# Substitutions in a minibinder against a WYL domain-containing protein

Target, a WYL domain-containing protein from Hyphomicrobiales: MPSATYELFLAAMRGRRQIVCLYQGHRRELCPILLGRTGLEEKCLAYQFGGDTSAGRLPAAGEWKCLKLRDVRDAVLRDGPWRSGAAHSTAQTCMKMVEYDVNPASPYHPVFRL

Starting binder, 72 residues: NNMTDDEHDAFNQAFVALSHRLLAQNDFKALRKAGRDALAKVSEPKKHARVKFVVRQFEELATKKEARLAAQ

This is the structural model for those sequences.
Amino acid sequence: MPSATYELFLAAMRGRRQIVCLYQGHRRELCPILLGRTGLEEKCLAYQFGGDTSAGRLPAAGEWKCLKLRDVRDAVLRDGPWRSGAAHSTAQTCMKMVEYDVNPASPYHPVFRL
Amino acid sequence: NNMTDDEHDAFNQAFVALSHRLLAQNDFKALRKAGRDALAKVSEPKKHARVKFVVRQFEELATKKEARLAAQ
Repeated sequence: MPSATYELFLAAMRGRRQIVCLYQGHRRELCPILLGRTGLEEKCLAYQFGGDTSAGRLPAAGEWKCLKLRDVRDAVLRDGPWRSGAAHSTAQTCMKMVEYDVNPASPYHPVFRL
Repeated sequence: NNMTDDEHDAFNQAFVALSHRLLAQNDFKALRKAGRDALAKVSEPKKHARVKFVVRQFEELATKKEARLAAQ
């Protein structure tokens, strides 16, 4: 059974809504892009457009982040512009099983349709 | 109060879940009350600030949703 965090991130993807959360001690503003798992570990490839990272300040253009959903705290859905970053991506290594993708023409063959 | 970090995470998770339910029900009065109640239960400064941030997010969501419903 998916975690509450997994379901919240899925709701964000379905509604094109942002997530604001605490992740590994840092405030993050995110748009979830891919949702799935590696074994039992629930994972999200998200575009971070605001907040901080463990390595310091976020670049102005944002960054794609691979999140372990078990490390997400205080996640809240928020309305705002949908931000997916640059469309230049050839492969992802965040998760072995892609279950959902915001891209309806996903090259990753997600298990489920959004 | 003297919550451990794990207890505070569970408290915030429950508070977030309740707040999303109240927002979905358009019960903005209960949502704002839930925020006040959560703030009153946590006095340690770092943990209180964490609750306050979540409360602010839900207050903003409630205000936006109220405006959308009023425009229908």

The site spans target strands bearing Val20, Leu22, Arg27 and Val76 to Arg78, plus a loop from Arg73 to Ala75. From binder helix 1, Asp9 forms a salt bridge with target Arg73, Asn12 hydrogen-bonds to target Asp74, and His20 rests against target Leu8, Val76 and Leu77. From helix 3, Arg50 pairs with the same Asp74, while Phe53, Gln57, Phe58 and Leu61 lie along the strands.

All structures and binding changes here are computational predictions, not observations. Each design is compared with the working design, the best so far, which begins as the starting binder.

## Design 1: D9Q, V16M and R50Q

With D9Q, V16M and R50Q, the design is predicted to bind much more weakly. The glutamines remove the charges that pair with target Arg73 and Asp74, and methionine enlarges a helix 1 residue that only grazes target Asp74 and Ala75. No reliable binding arrangement emerges. Lost salt bridges are a plausible cause, but the three effects cannot be separated.

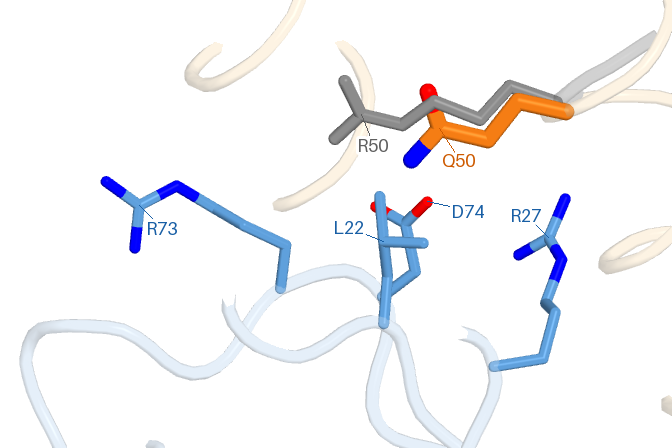
R50Q overlaid on the earlier pose, with the old side chain gray, the new one orange, and target Leu22, Arg27, Arg73 and Asp74 blue. The close-ups each come from a single predicted structure, whose polar contacts are dashed; the text counts only contacts that most of the models share.

## Design 2: H8L

H8L gives a better predicted binder and becomes the working design. Neither side chain at this helix 1 position keeps contact with the target. Elsewhere, binder His20 gains a hydrogen bond to the backbone of target Leu77, and binder Phe53 trades target Val20 for Cys21 and Leu22. Leucine forms helices more readily than histidine, so it may help by steadying helix 1.

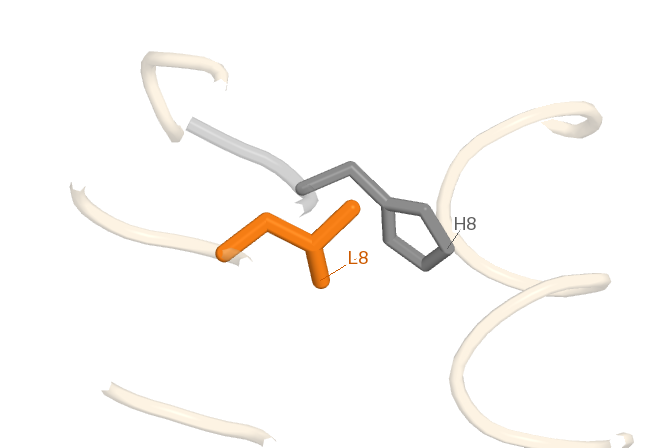
H8L, with no target residue close enough to draw.

## Design 3: N12L

The calculation strongly disfavors N12L. Asn12, on binder helix 1, donates a hydrogen bond to target Asp74, and the leucine variant cannot be placed with confidence. Leucine is similar in size but has no side-chain donor, which probably leaves the carboxylate short of a partner.

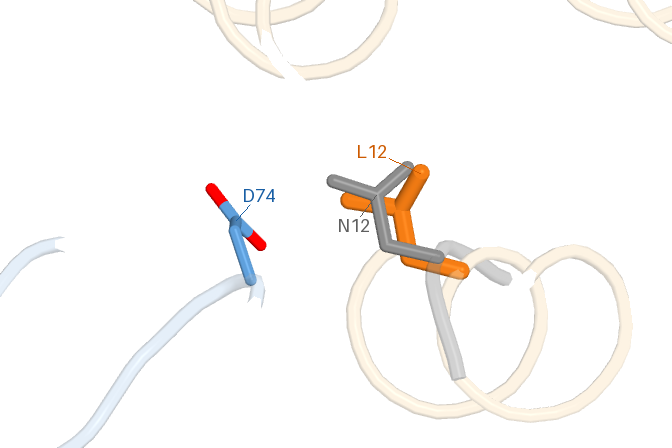
N12L beside target Asp74.

## Design 4: F15L

With F15L, the design is predicted to bind more tightly, and the substitution is kept. Position 15 on binder helix 1 has no lasting target contact before or after, and the only interface change is that binder Val54 loses contact with target Val76. The contacts do not explain the gain.

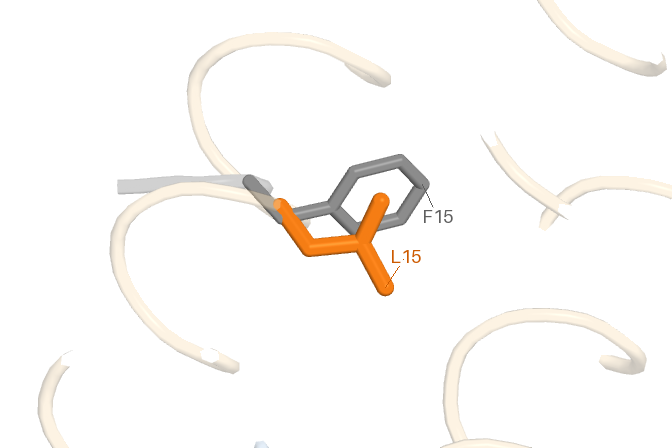
F15L, with no target residue within drawing range.

## Design 5: D9E and F53L

Together, D9E and F53L make a far poorer predicted binder. Glutamate preserves the charge facing target Arg73 but lengthens its reach. Leucine removes the helix 3 ring that covers target Cys21, Leu22, Arg27 and Asp74. The modelled complex becomes uncertain, perhaps through a displaced salt bridge, thinner packing or both.

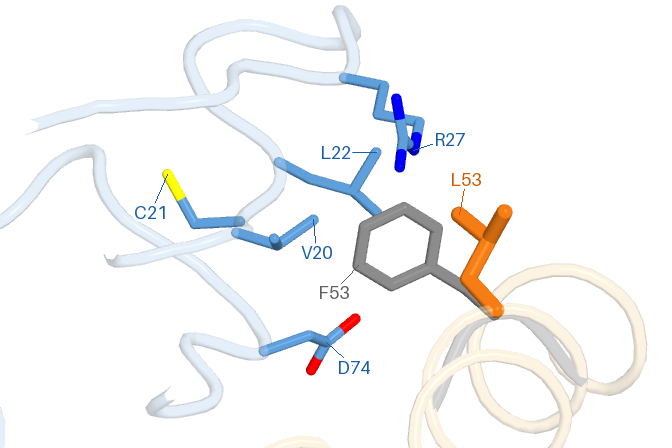
F53L overlaid on the earlier pose, with target Val20, Cys21, Leu22, Arg27 and Asp74.

## Design 6: D9E and H20V

Pairing D9E with H20V is far inferior by the score. His20 on binder helix 1 lies against target Val76 and Leu77, and valine cannot reproduce its hydrogen bond to the Leu77 backbone. No dependable pose results. Because D9E also appears in design 5, it could account for both losses, though it is not tested alone.

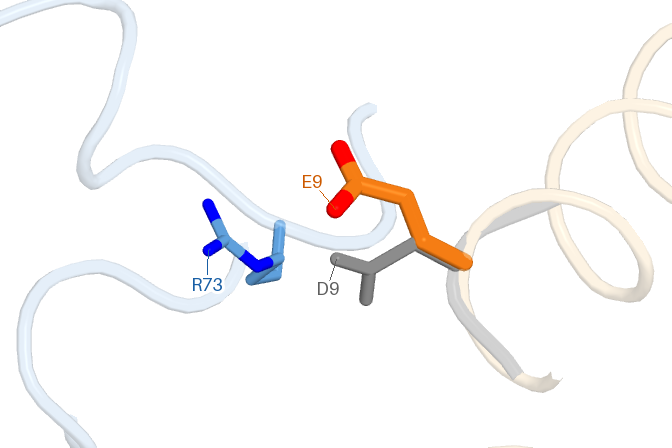
D9E overlaid on the earlier pose, near target Arg73.

## Design 7: N12L

N12L, now in a working design that includes Leu15, is again predicted to bind much worse. Binder Asn12 both touches and hydrogen-bonds to target Asp74, and its replacement leaves the docking unresolved. The nearby F15L evidently does not compensate.

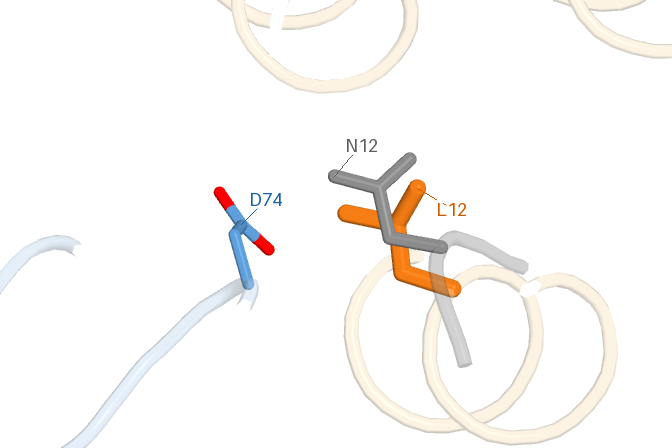
N12L and target Asp74.

## Design 8: V54Q

V54Q is heavily disfavored by the calculation. Val54 on binder helix 3 sits against target Asp74, and the variant has no trustworthy placement. Glutamine could in principle hydrogen-bond to that carboxylate, but its longer side chain may crowd a spot already served by binder Asn12 and Arg50.

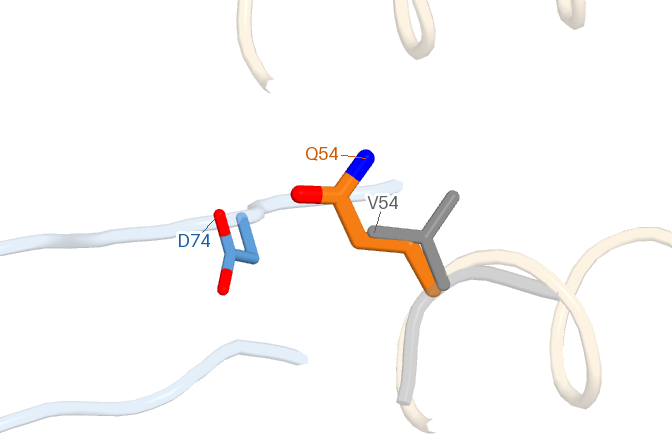
V54Q next to target Asp74.

## Design 9: D5E, N12L and R21E

The combination of D5E, N12L and R21E is predicted to bind far more weakly. All lie on binder helix 1, where Asp5 and Arg21 make no persistent target contact. The pose is uncertain, and losing the hydrogen bond to target Asp74 seems explanation enough, given design 7.

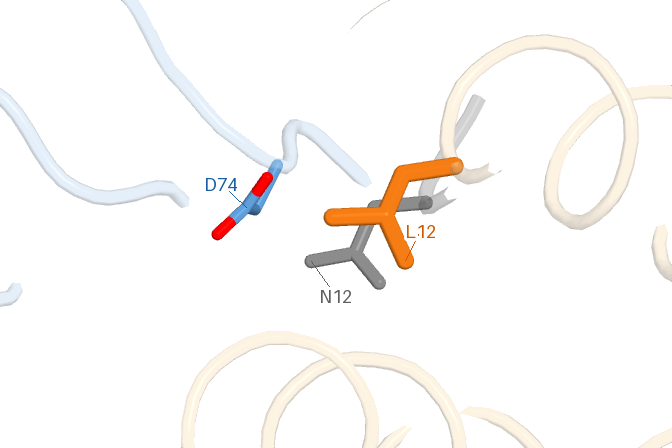
N12L, shown with target Asp74.

## Design 10: N12L, H48K and Q57V

N12L, H48K and Q57V yield a poorer predicted binder. Binder Leu12 only brushes target Asp74, and binder Asp9 loses its contact and salt bridge with target Arg73. On helix 3, Lys48 stays clear of the target as histidine does, while Val57 retains glutamine's contacts with target Val20 and Val76.

Binder Glu60 gains a salt bridge to target Arg27, and binder Phe53 reaches target Val20. The loss is milder than with N12L alone, suggesting that one or both helix 3 substitutions partly offset it.

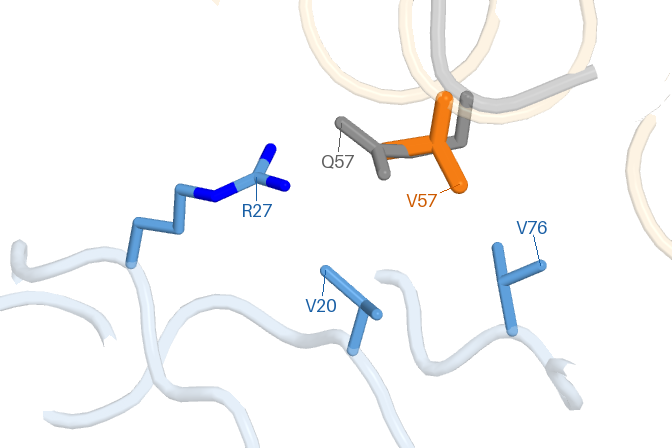
Q57V among target Val20, Arg27 and Val76.

## Design 11: Q57Y

By the score, Q57Y is greatly inferior. Gln57 on binder helix 3 fits against target Val20 and Val76, whereas tyrosine gives no convincing complex. Since valine maintains those contacts in design 10, the likely problem is the bulk of the rigid ring.

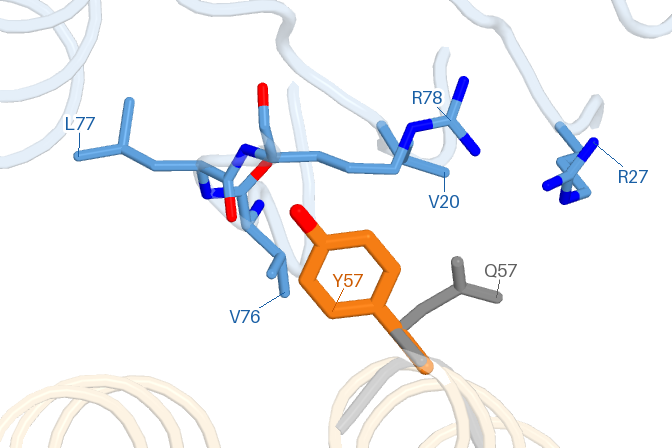
Q57Y overlaid on the earlier pose, with target Val20, Arg27, Val76, Leu77 and Arg78.

## Design 12: V16A

The V16A design is predicted to bind much worse. Val16 on binder helix 1 lightly touches target Ala75 and Val76, while alanine reaches only Ala75. Binder Asp9 and Asn12 lose their packing against target Arg73 and Asp74 respectively, and Asp9 now sits near the negative Asp74. Despite its light contact, valine may act as a spacer that sets how the helix meets the loop.

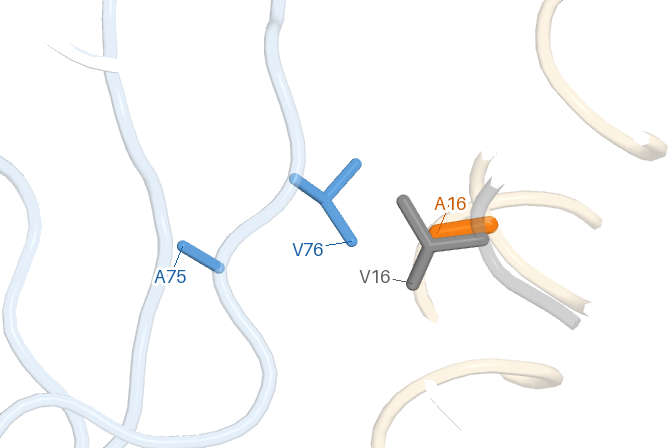
V16A beside target Ala75 and Val76.

## Design 13: R50W

R50W produces a much poorer predicted binder. Arg50 on binder helix 3 lies against target Arg73, a like charge, but forms a salt bridge with target Asp74. With tryptophan, the binder finds no clear position. The lost bridge, the added bulk or both appear to outweigh any relief from repulsion.

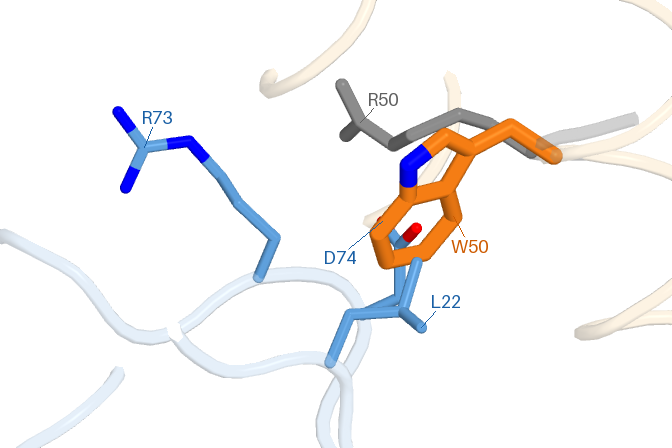
R50W overlaid on the earlier pose, with target Leu22, Arg73 and Asp74.

## Design 14: Q13R, R50V and F58Y

The calculation strongly disfavors Q13R, R50V and F58Y together. In the working design, Gln13 on helix 1 skims target Ala4, and Phe58 on helix 3 leans on target Val76. The variant's contacts cannot be read reliably. Valine removes the salt bridge to target Asp74 without adding bulk, which fits a need for charge at binder position 50, although the other substitutions may contribute.

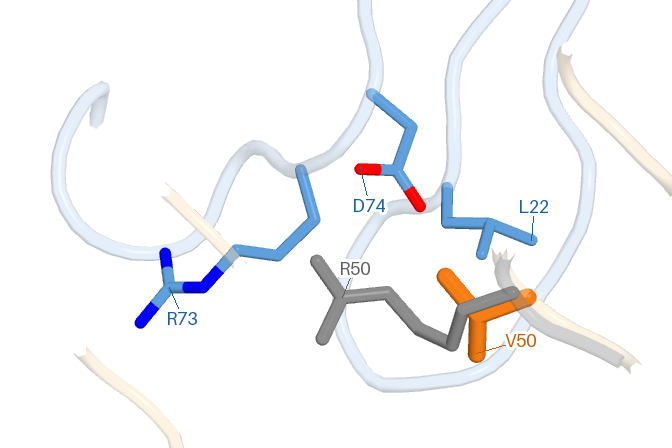
R50V overlaid on the earlier pose, with target Leu22, Arg73 and Asp74.

## Design 15: N12Q

With N12Q, the binder is predicted to bind far more weakly. Glutamine retains the amide that binder Asn12 offers target Asp74, yet no well-defined complex forms. Taken with N12L, this suggests that the position needs both a hydrogen-bond donor and a short reach.

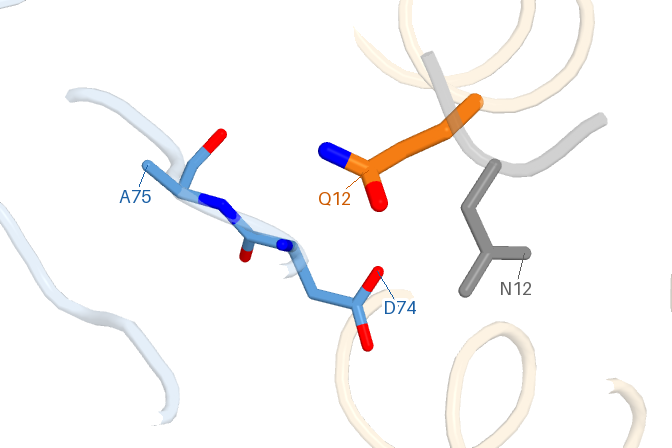
N12Q near target Asp74 and Ala75.

## Design 16: Q13F and R50W

Q13F combined with R50W is far inferior by the score. Phenylalanine replaces a helix 1 residue in glancing contact with target Ala4, and tryptophan again removes the salt bridge to target Asp74. The placement is unresolved, as with R50W alone, so little can be learned about Q13F.

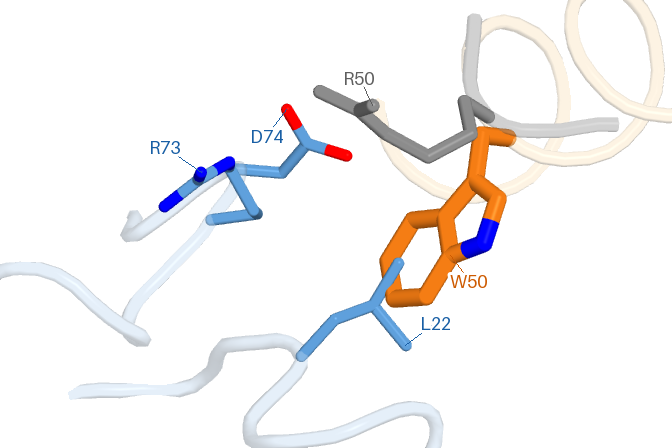
R50W superimposed on the earlier pose, beside target Leu22, Arg73 and Asp74.

## Design 17: N2K, H48K and Q57V

The combination of N2K, H48K and Q57V is predicted to bind better and becomes the working design. Binder positions 2, in a loop, and 48, on helix 3, have no regular target contact before or after. Val57 meets target Val20 and Val76 as glutamine does, but offers them a wholly nonpolar side chain. Binder Val16 settles against target Val76, while binder Asp9 loses its packing against target Arg73.

As in design 10, binder Phe53 gains target Val20 and binder Glu60 pairs with target Arg27, this time with Asn12 intact. The recurrence points to the shared helix 3 substitutions, but neither is isolated, and N2K may contribute.

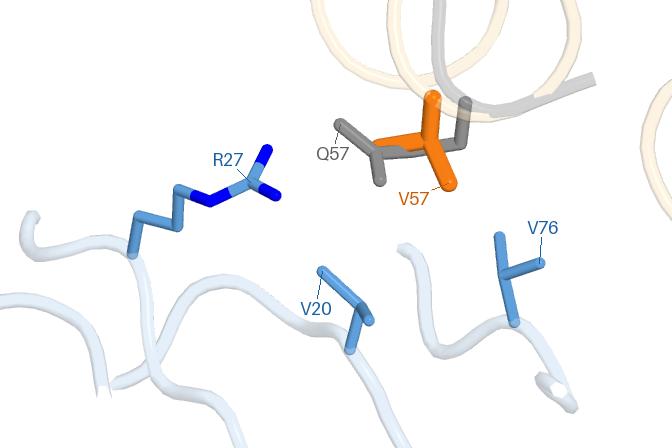
Q57V with target Val20, Arg27 and Val76.

## Design 18: A17K and A30G

A17K with A30G is favored by the calculation, and both are carried forward. Neither position, on binder helices 1 and 2 respectively, holds a target contact before or after. Binder Asp9 loses its salt bridge to target Arg73 and lies near the like-charged Asp74. Binder His20 gives up its contact with target Val76 and its hydrogen bond to Leu77. These changes leave the improvement unexplained.

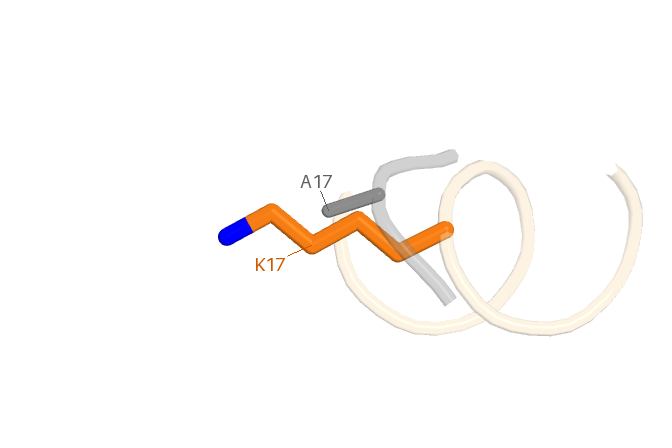
A17K, with no target residue near enough to show.

## The final design

Design 18 is the best overall, carrying N2K, H8L, F15L, A17K, A30G, H48K and Q57V. It is predicted to bind far more tightly than the starting binder, and its interface is modelled with confidence.

Final sequence: NKMTDDELDAFNQALVKLSHRLLAQNDFKGLRKAGRDALAKVSEPKKKARVKFVVRVFEELATKKEARLAAQ

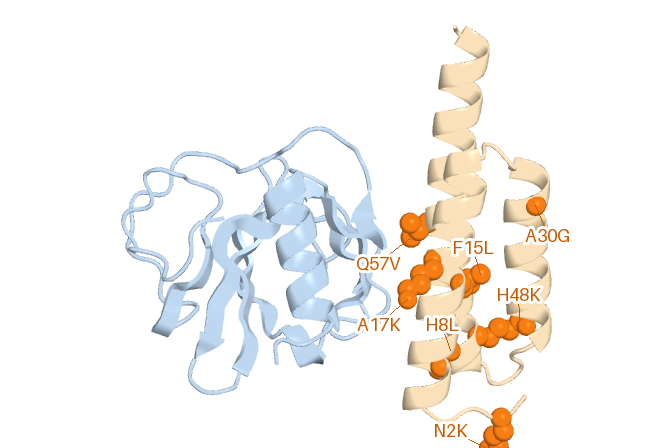
The whole final complex, with the target pale blue, the binder pale orange and side chains that differ from the start as orange spheres.

## What this target wants from a binder

The predictions favor a binder that surrounds target Asp74 with a short hydrogen-bond donor (Asn12), a positive partner (Arg50) and a compact nonpolar neighbor (Val54). They disfavor leucine or glutamine at 12, glutamine at 54, and every tested design that replaces Arg50.

Along the strands, the favored surface is mostly nonpolar. Binder Val16, Val57 and Phe58 gather around target Val76, Phe53 spreads over target Val20 to Leu22, and Glu60 adds a salt bridge to target Arg27. Size appears to matter, since alanine at 16 and tyrosine at 57 are both strongly disfavored. The case for the two phenylalanines is less direct, as they change only alongside other residues.

The final design does without the bonds from binder Asp9 and His20, although combinations that replace either residue fare badly. Apart from Q57V, every retained substitution lies outside the steady contacts. The predictions therefore favor preserving the residues around target Asp74, matching side-chain size near target Val76, and seeking further gains in the supporting scaffold.